The target is a DUF2147 domain-containing protein from Bacteroidales: MSYPLVGLNKIYVFFVFTLCSVSTMAQSYLGVWEQINNDGQKGALVRIEKSSRANTYVGTIIHVFRYPQDILCTHCKGELHNKPVVGMQFMYDMEYKKGELVNGKIIDVKTGKTYYTKLSYNKQDDALLMRASVDASGFIGETQVWKRYK

The starting design is an 86-residue minibinder: MSPKLFAQLPMKAKNPKLKVLVFLYMERDKDDPSKLNITAIVKITYEDGSIEYKKADADSDVIKTEKEAEDKKDEIAKLALEFFDL

The two are predicted to dock like this:
């Protein structure tokens, strides 16, 4: 009649510590999202992922709805001119700060115009709020609600 | 509560053949009365007489009072045109 009390306490402490270390708010932004365009219809699937630079996130178009998958960005500037829309990293330079992805850029592939972008996450609905604006602070612009895709 | 129209501003677009009119509305946020929601409705009339409406908004953390909104009406309208590349 003897019980190894020390082993049980160590196991619980290690498990609790490990679980706490894997939960971050930045991970809530990662994955594939349904981008909703200005008429309320699905426009694209967007993959948000961490870039190779520290604390930097990007968004890539991986599918377009109601258009051929080989559609080109004819109005994009510079190196993106006439490049395929599918596979394009159209969101970039986003940084995680205080629960949001901030200071990013987003390209409107229909017009070629680049906007500032800021993302917030609605945990209740598992939804991403994407704000595009003319200014870095997000003053004048438009917000879209994106739904998580698998 | 209905949004209050507080400005109706003719604007000059980059394309001079367009007629652009900006309507600015304000409304207290129903979930947080300290926030003022401002909406810009941009009415575009094309050469052929057809009409398009576009909507932008101001971040409710920037403008808190009706006086601030009225004082910034021209800035809001200008930035709304810029947002739509008008």
């Amino acid at each position: 009649m003897s019980y190894p009390l020390v082993g049980l306490n160590k196991i619980y402490v290690f498990f609790v510590f490990t679980l706490c270390s894997v939960s971050t708010m930045a991970q809530s932004y990662l994955g594939v999202w349904e981008q909703i365009n200005n008429d309320g219809q699905k426009g694209a699937l967007v993959r948000i992922e961490k870039s190779s630079r520290a604390n930097t996130y990007v968004g890539t178009i991986i599918h377009v709805f109601r258009y051929p998958q080989d559609i080109l960005c004819t109005h994009c500037k510079g190196e993106l001119h006439n490049k395929p829309v599918v596979g394009m990293q159209f969101m970039y330079d986003m940084e995680y700060k205080k629960g949001e992805l901030v200071n990013g850029k987003i390209i409107d592939v229909k017009t070629g115009k680049t906007y500032y972008t800021k993302l917030s996450y609605n945990k209740q609905d598992d939804a991403l709020l994407m704000r595009a604006s003319v200014d870095a602070s997000g003053f004048i612009g438009e917000t879209q609600v994106w739904k998580r895709y698998k | 509560m209905s949004p209050k129209l507080f400005a109706q501003l003719p604007m000059k677009a980059k394309n001079p053949k367009l007629k652009v009119l900006v309507f600015l509305y304000m409304e207290r946020d129903k979930d947080d009365p300290s926030k003022l929601n401002i909406t810009a409705i941009v009415k575009i009339t094309y050469e052929d007489g057809s009409i398009e409406y576009k909507k932008a908004d101001a971040d409710s953390d920037v403008i808190k009072t009706e006086k601030e909104a009225e004082d910034k009406k021209d800035e809001i309208a200008k930035l709304a045109l810029e947002f739509f590349d008008l």

The site consists of target strand residues K113, Y115, R131 to S133 and I140 to T143, plus loop residues V134 and S137 to F139. The binder meets it with strand 4, the following loop and helix 1. All structures and outcomes here are computational predictions, with each design judged at its interface. Each step mutates the parent, the best design so far.

Step 1. What happens with A80R, in binder helix 1?

Result: The modelled interaction gets much weaker. A80 only grazes target I140, and with arginine the binder cannot be placed reliably. A long, charged side chain probably fits poorly beside this hydrophobic residue.

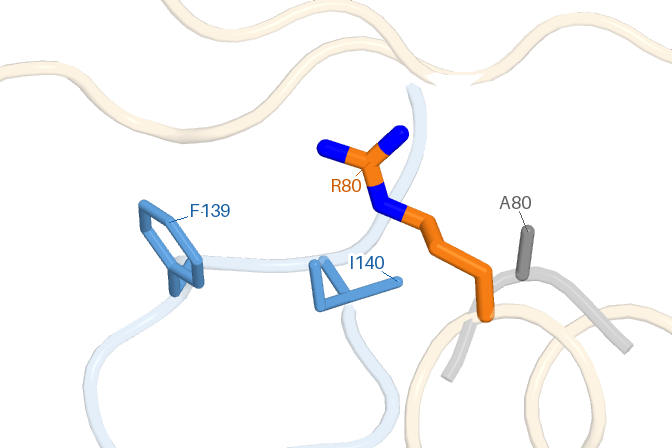
A80R near target F139 and I140, with the old side chain gray, the new one orange and target residues blue. Each close-up shows one of several predicted models, with close polar atoms joined by dashes; the text follows the consensus of the predictions, so the two can differ.

Step 2. How does the binder fare with K55R in strand 4 and F83R in helix 1?

Result: The pair is computed to be very unfavorable. K55 hardly reaches target E142, whereas F83 lies against target Y115, A132, S133, V134, G141 and E142 and makes a backbone hydrogen bond to Y115. No dependable binding mode remains. Trading that well-surrounded ring for a charge is the likelier cause, though the mutations are not separated.

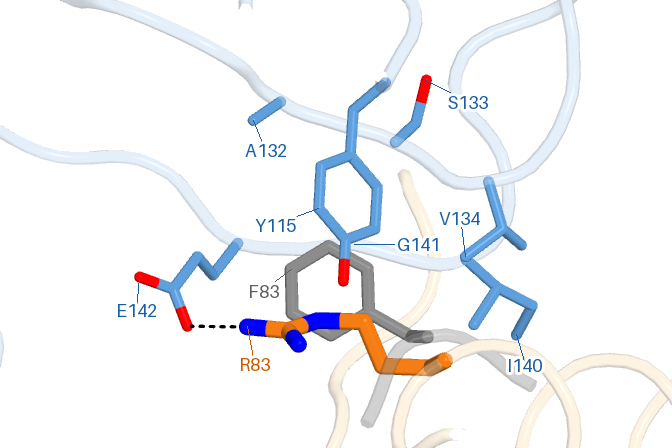
F83R with target Y115, A132 to V134 and I140 to E142.

Step 3. What about A58K in strand 4, with I63V in the loop after it?

Result: The modelled interaction weakens sharply. Both original residues rest against target F139, and the mutant's placement is uncertain. Lysine adds length and charge beside the ring while valine removes some nonpolar surface, so either could be responsible.

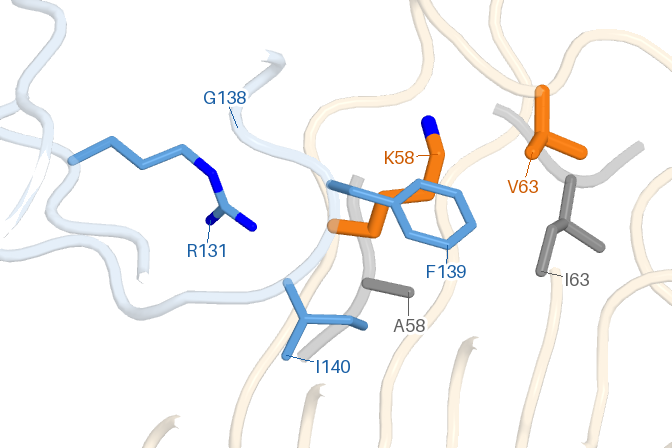
A58K and I63V near target R131, G138, F139 and I140.

Step 4. What does F83N do alone?

Result: It is computed to be highly unfavorable, and the prediction no longer settles on a convincing complex. This single mutation shows that the design depends on F83. A small, polar amide presumably cannot cover the surface between target Y115, V134 and G141 as a broad ring does.

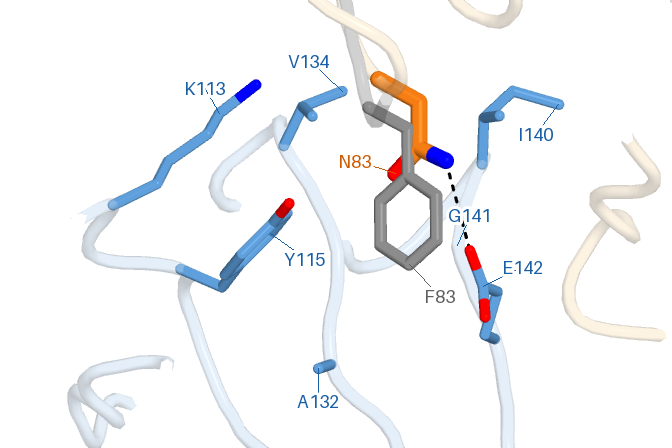
F83N with target K113, Y115, V134 and G141.

Step 5. How does V62H, in the binder loop, compare?

Result: The modelled interaction gets stronger. Valine touches only target F139. Histidine keeps that contact and also lies against target S137, forming a hydrogen bond with it. A ring with polar nitrogens seems well suited to a spot where an aromatic residue and a serine meet. V62H is carried forward in the new parent.

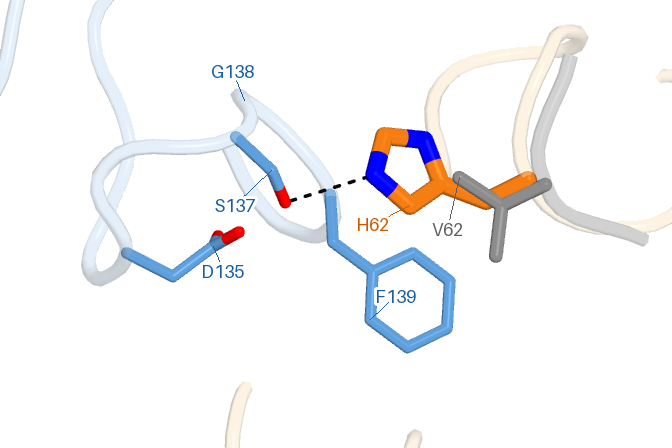
V62H beside target S137, G138 and F139.

Step 6. What follows from L9I in strand 1 and E82K in helix 1?

Result: Together they are computed to be unfavorable. Position 9 has no lasting target contact in either form. K82 keeps the glutamate's contact with target V134 and adds a backbone hydrogen bond to target K113, but binder F83 loses touch with target A132. The new bond evidently does not guarantee a gain, and the parent stays.

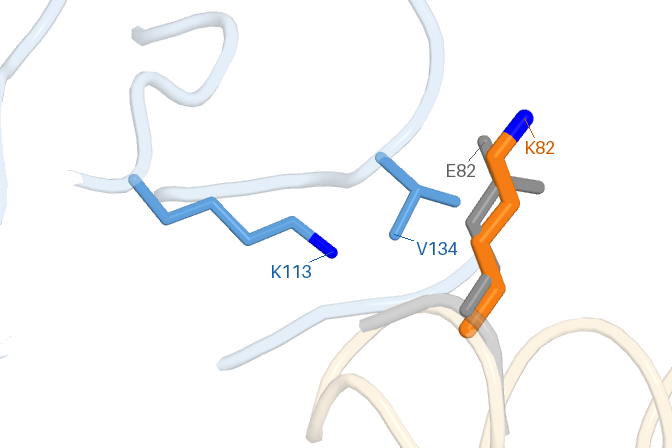
E82K with target K113 and V134.

Step 7. What if F83S is combined with nearby D85T?

Result: The modelled interaction becomes far weaker, with no trustworthy placement of the binder. D85 only brushes target K113 in this parent. Serine removes the large ring at 83, much as asparagine does, which could be enough to explain the loss.

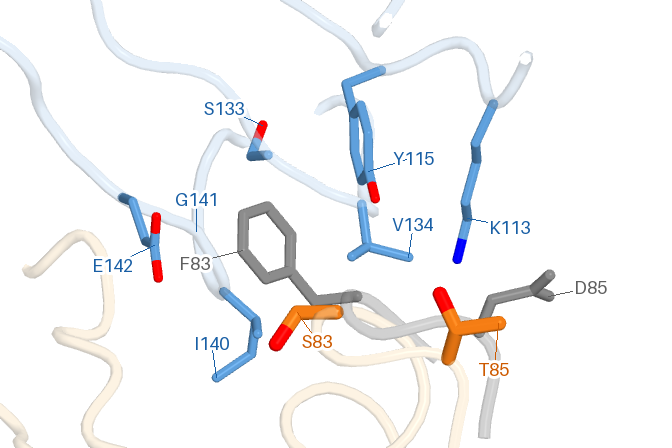
F83S and D85T near target K113, Y115, V134 and G141.

Step 8. How do K55R and A56M, neighbors in strand 4, turn out?

Result: They are computed to be strongly unfavorable. Arginine, like lysine, scarcely meets target E142. Methionine sits against target I140 and G141, which alanine only skims. The added contact does not explain the decline, although a long side chain may be awkward so close to the target backbone.

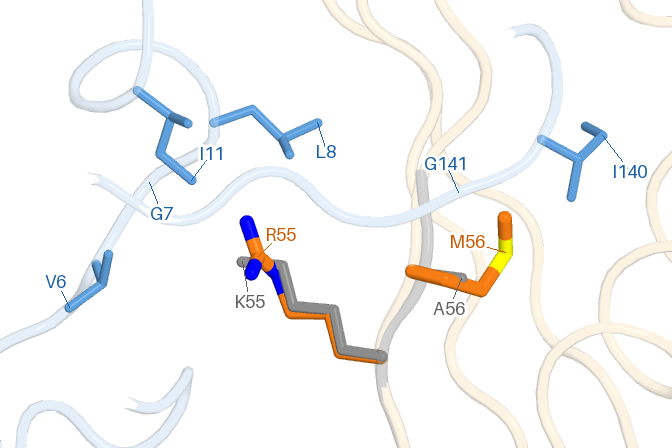
A56M and K55R with target V6 to L8, I11, I140 and G141, the old binder overlaid on the new pose.

Step 9. What comes of D57Y in strand 4 together with F83M?

Result: The modelled interaction gets weaker. Y57 retains the backbone hydrogen bonds to target R131 and G141 and touches E142, but loses the aspartate's salt bridge with R131. M83 still reaches target Y115, G141 and E142 but gives up A132, S133 and V134. Elsewhere, binder E75 settles against target F139 and binder D85 forms a salt bridge with target K113. These gains apparently cannot offset the losses.

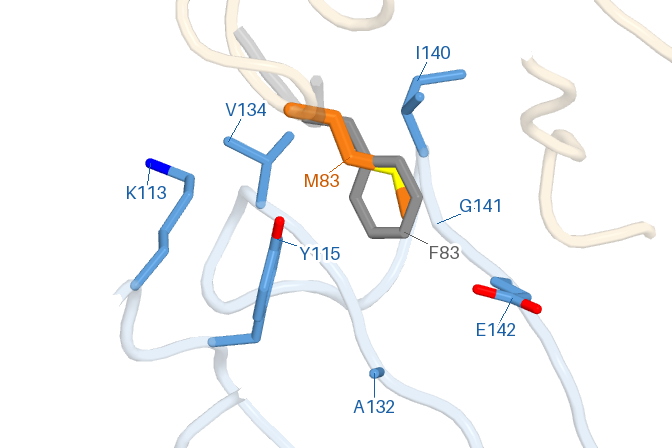
F83M with target Y115, A132, V134 and G141.

Step 10. Where do A80G and F83L, both in helix 1, leave the design?

Result: The modelled interaction is much weaker. G80 grazes target I140 just as alanine does. L83 keeps the backbone hydrogen bond to target Y115 and most of the ring's neighbors, but misses A132 and S133, while binder E75 gains contact with target F139. Leucine may fill the space less well, and flexible glycine may destabilize the helix.

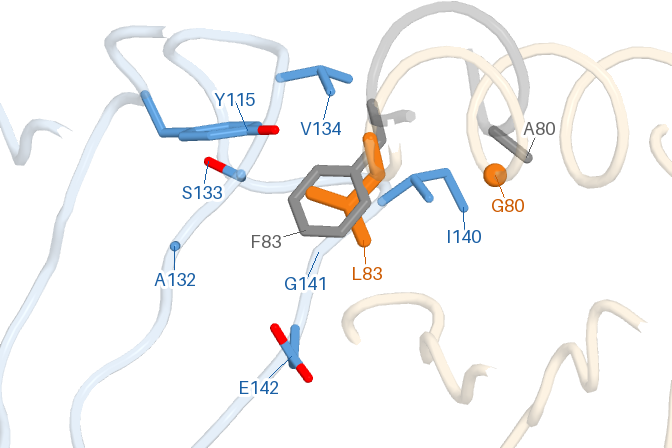
F83L and A80G near target Y115, A132 to V134 and I140.

Step 11. What is the effect of L79W and F83I, a helical turn apart?

Result: This combination is computed to be very unfavorable, leaving the binder's position in doubt. L79 normally nestles among target V134, F139 and I140. Tryptophan may crowd that space, and branched isoleucine may be a poor substitute for the flat ring at 83. Keeping both positions hydrophobic is not enough.

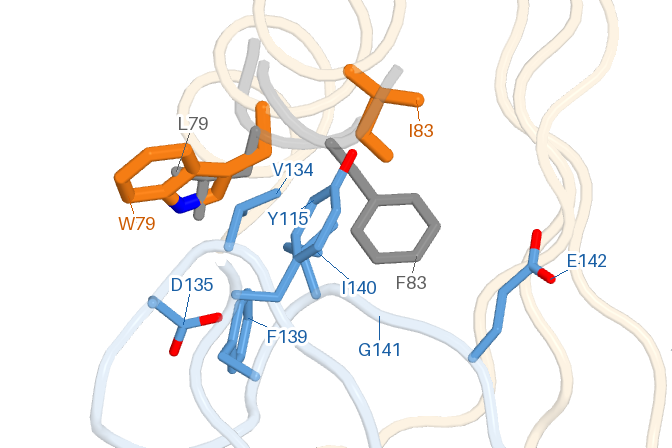
F83I and L79W with target Y115, V134, F139 and I140.

Step 12. How does strand 4 respond to D57N and A58S?

Result: The modelled interaction weakens. N57 keeps the backbone hydrogen bonds but, being neutral, loses the salt bridge with target R131. S58 still touches target F139. Binder D59 gains a salt bridge with target K118 and stops lying against F139, while binder I76 gains contact with that ring. As in step 9, the decline accompanies a lost charge at 57, though the polar serine may contribute.

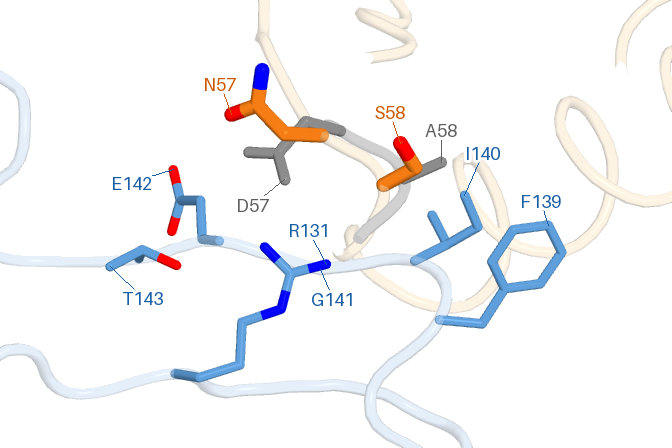
D57N and A58S near target R131 and F139 to T143.

Step 13. What about D57G in strand 4 with E82S in helix 1?

Result: The two are computed to be highly unfavorable, and no reliable complex emerges. Glycine cannot form a salt bridge with target R131, and its flexibility may loosen the strand's pairing with target G141. Serine also shortens the side chain that lies against target V134, so the cause may be shared.

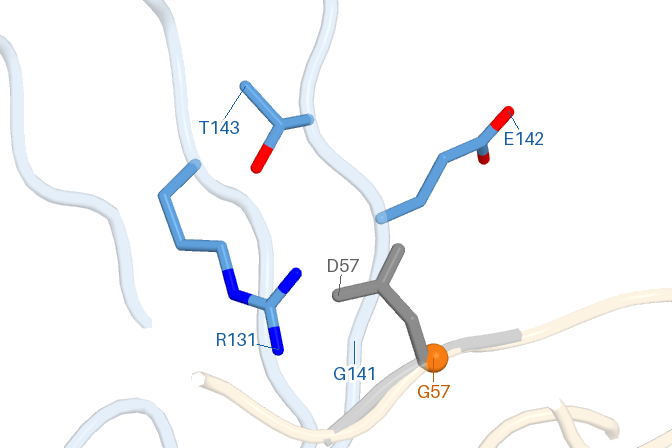
D57G with target R131 and G141 to T143.

Step 14. What happens when helix 1 receives E75R and L79I?

Result: The modelled interaction gets far weaker, and the binding mode becomes uncertain. E75 only skims target F139, while L79 fits against V134, F139 and I140. Isoleucine branches closer to the backbone than leucine, which could spoil that fit, but the charge reversal at 75 could matter too.

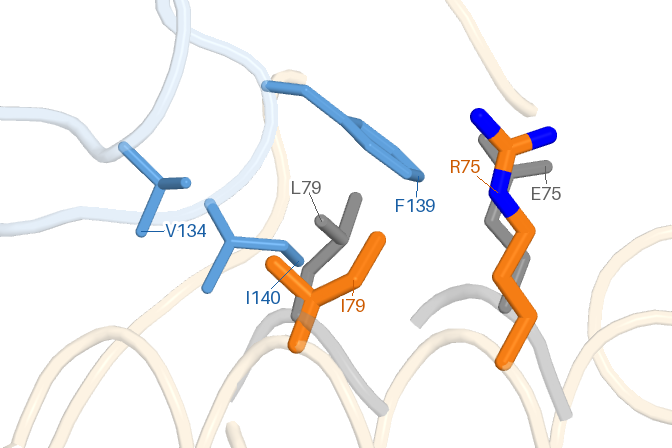
L79I and E75R near target V134, F139 and I140.

Step 15. How does E82K perform by itself?

Result: It is computed to be unfavorable. As in step 6, lysine keeps the contact with target V134 and adds a backbone hydrogen bond to target K113, so L9I is not needed to produce a decline. The contacts offer no clear reason for it.

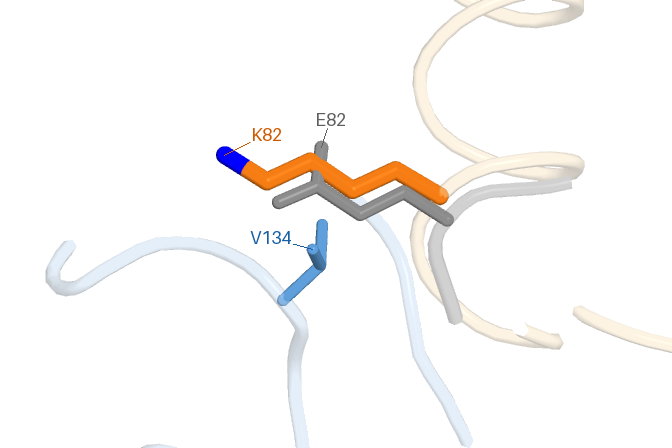
E82K beside target V134.

Step 16. What do Y53E and A56V do in strand 4?

Result: The modelled interaction strengthens. Neither residue at 53 has steady contact with the target. V56 rests against target I140 and G141, which alanine hardly reaches. Methionine makes the same contacts in step 8, so valine's compact shape and preference for strands may be the difference, though neither is tested alone. Both mutations enter the new parent.

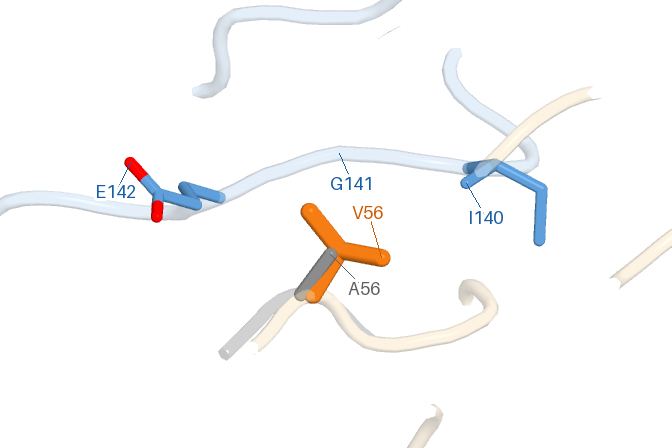
A56V with target I140, G141 and E142.

Step 17. How does this parent take E70Y and E82K, both in helix 1?

Result: The pair is computed to be favorable. Position 70 makes no lasting target contact before or after. E82 in this parent already has the backbone hydrogen bond to target K113 and the contact with V134, and lysine keeps both. The contacts do not explain the gain, which could reflect Y70 or the changed background, since E82K alone is unfavorable in the earlier parent. Both mutations are kept.

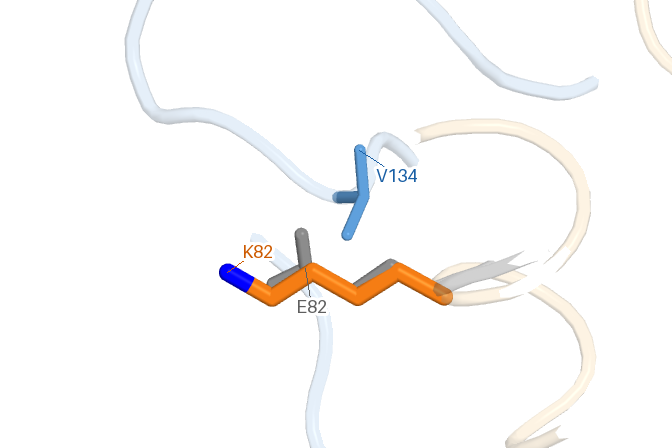
E82K next to target V134.

The best design overall comes from step 17 and carries Y53E, A56V, V62H, E70Y and E82K. Its interface is confidently predicted, and its modelled interaction is much stronger than that of the starting design.

Its sequence is: MSPKLFAQLPMKAKNPKLKVLVFLYMERDKDDPSKLNITAIVKITYEDGSIEEKKVDADSDHIKTEKEAYDKKDEIAKLALKFFDL

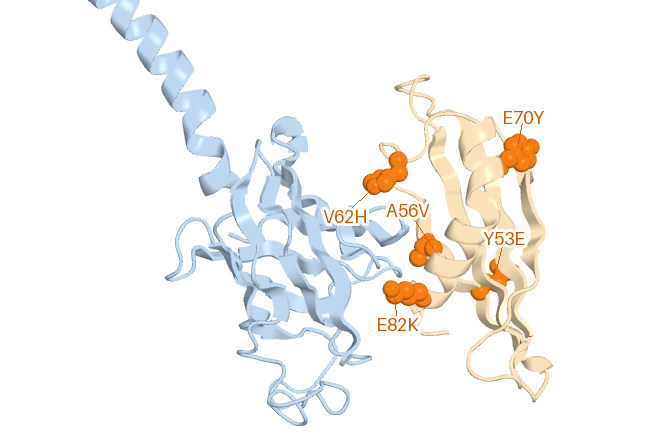
The final complex, with the target pale blue, the binder pale orange and side chains that differ from the start as orange spheres.

For this target, the predictions favor a binder strand paired with the target backbone, through D57 to G141 and D59 to F139, with a negative charge at 57 facing target R131. They favor phenylalanine at binder 83, spread across target Y115, V134 and G141, and leucine at 79 among target V134, F139 and I140. Binder A58, I63 and I76 supply further nonpolar cover around F139 and I140. Histidine at 62 is favored for reaching both target S137 and F139, and compact valine at 56 appears to suit I140 and G141. Lysine at 82 is supported only in combination.

The predictions argue against a small, polar residue at 83 and against arginine at 80. Every other replacement tried at 83, and every one at 57, 58 and 79, also comes with a weaker modelled interaction, although those are all paired mutations, so their individual costs remain uncertain.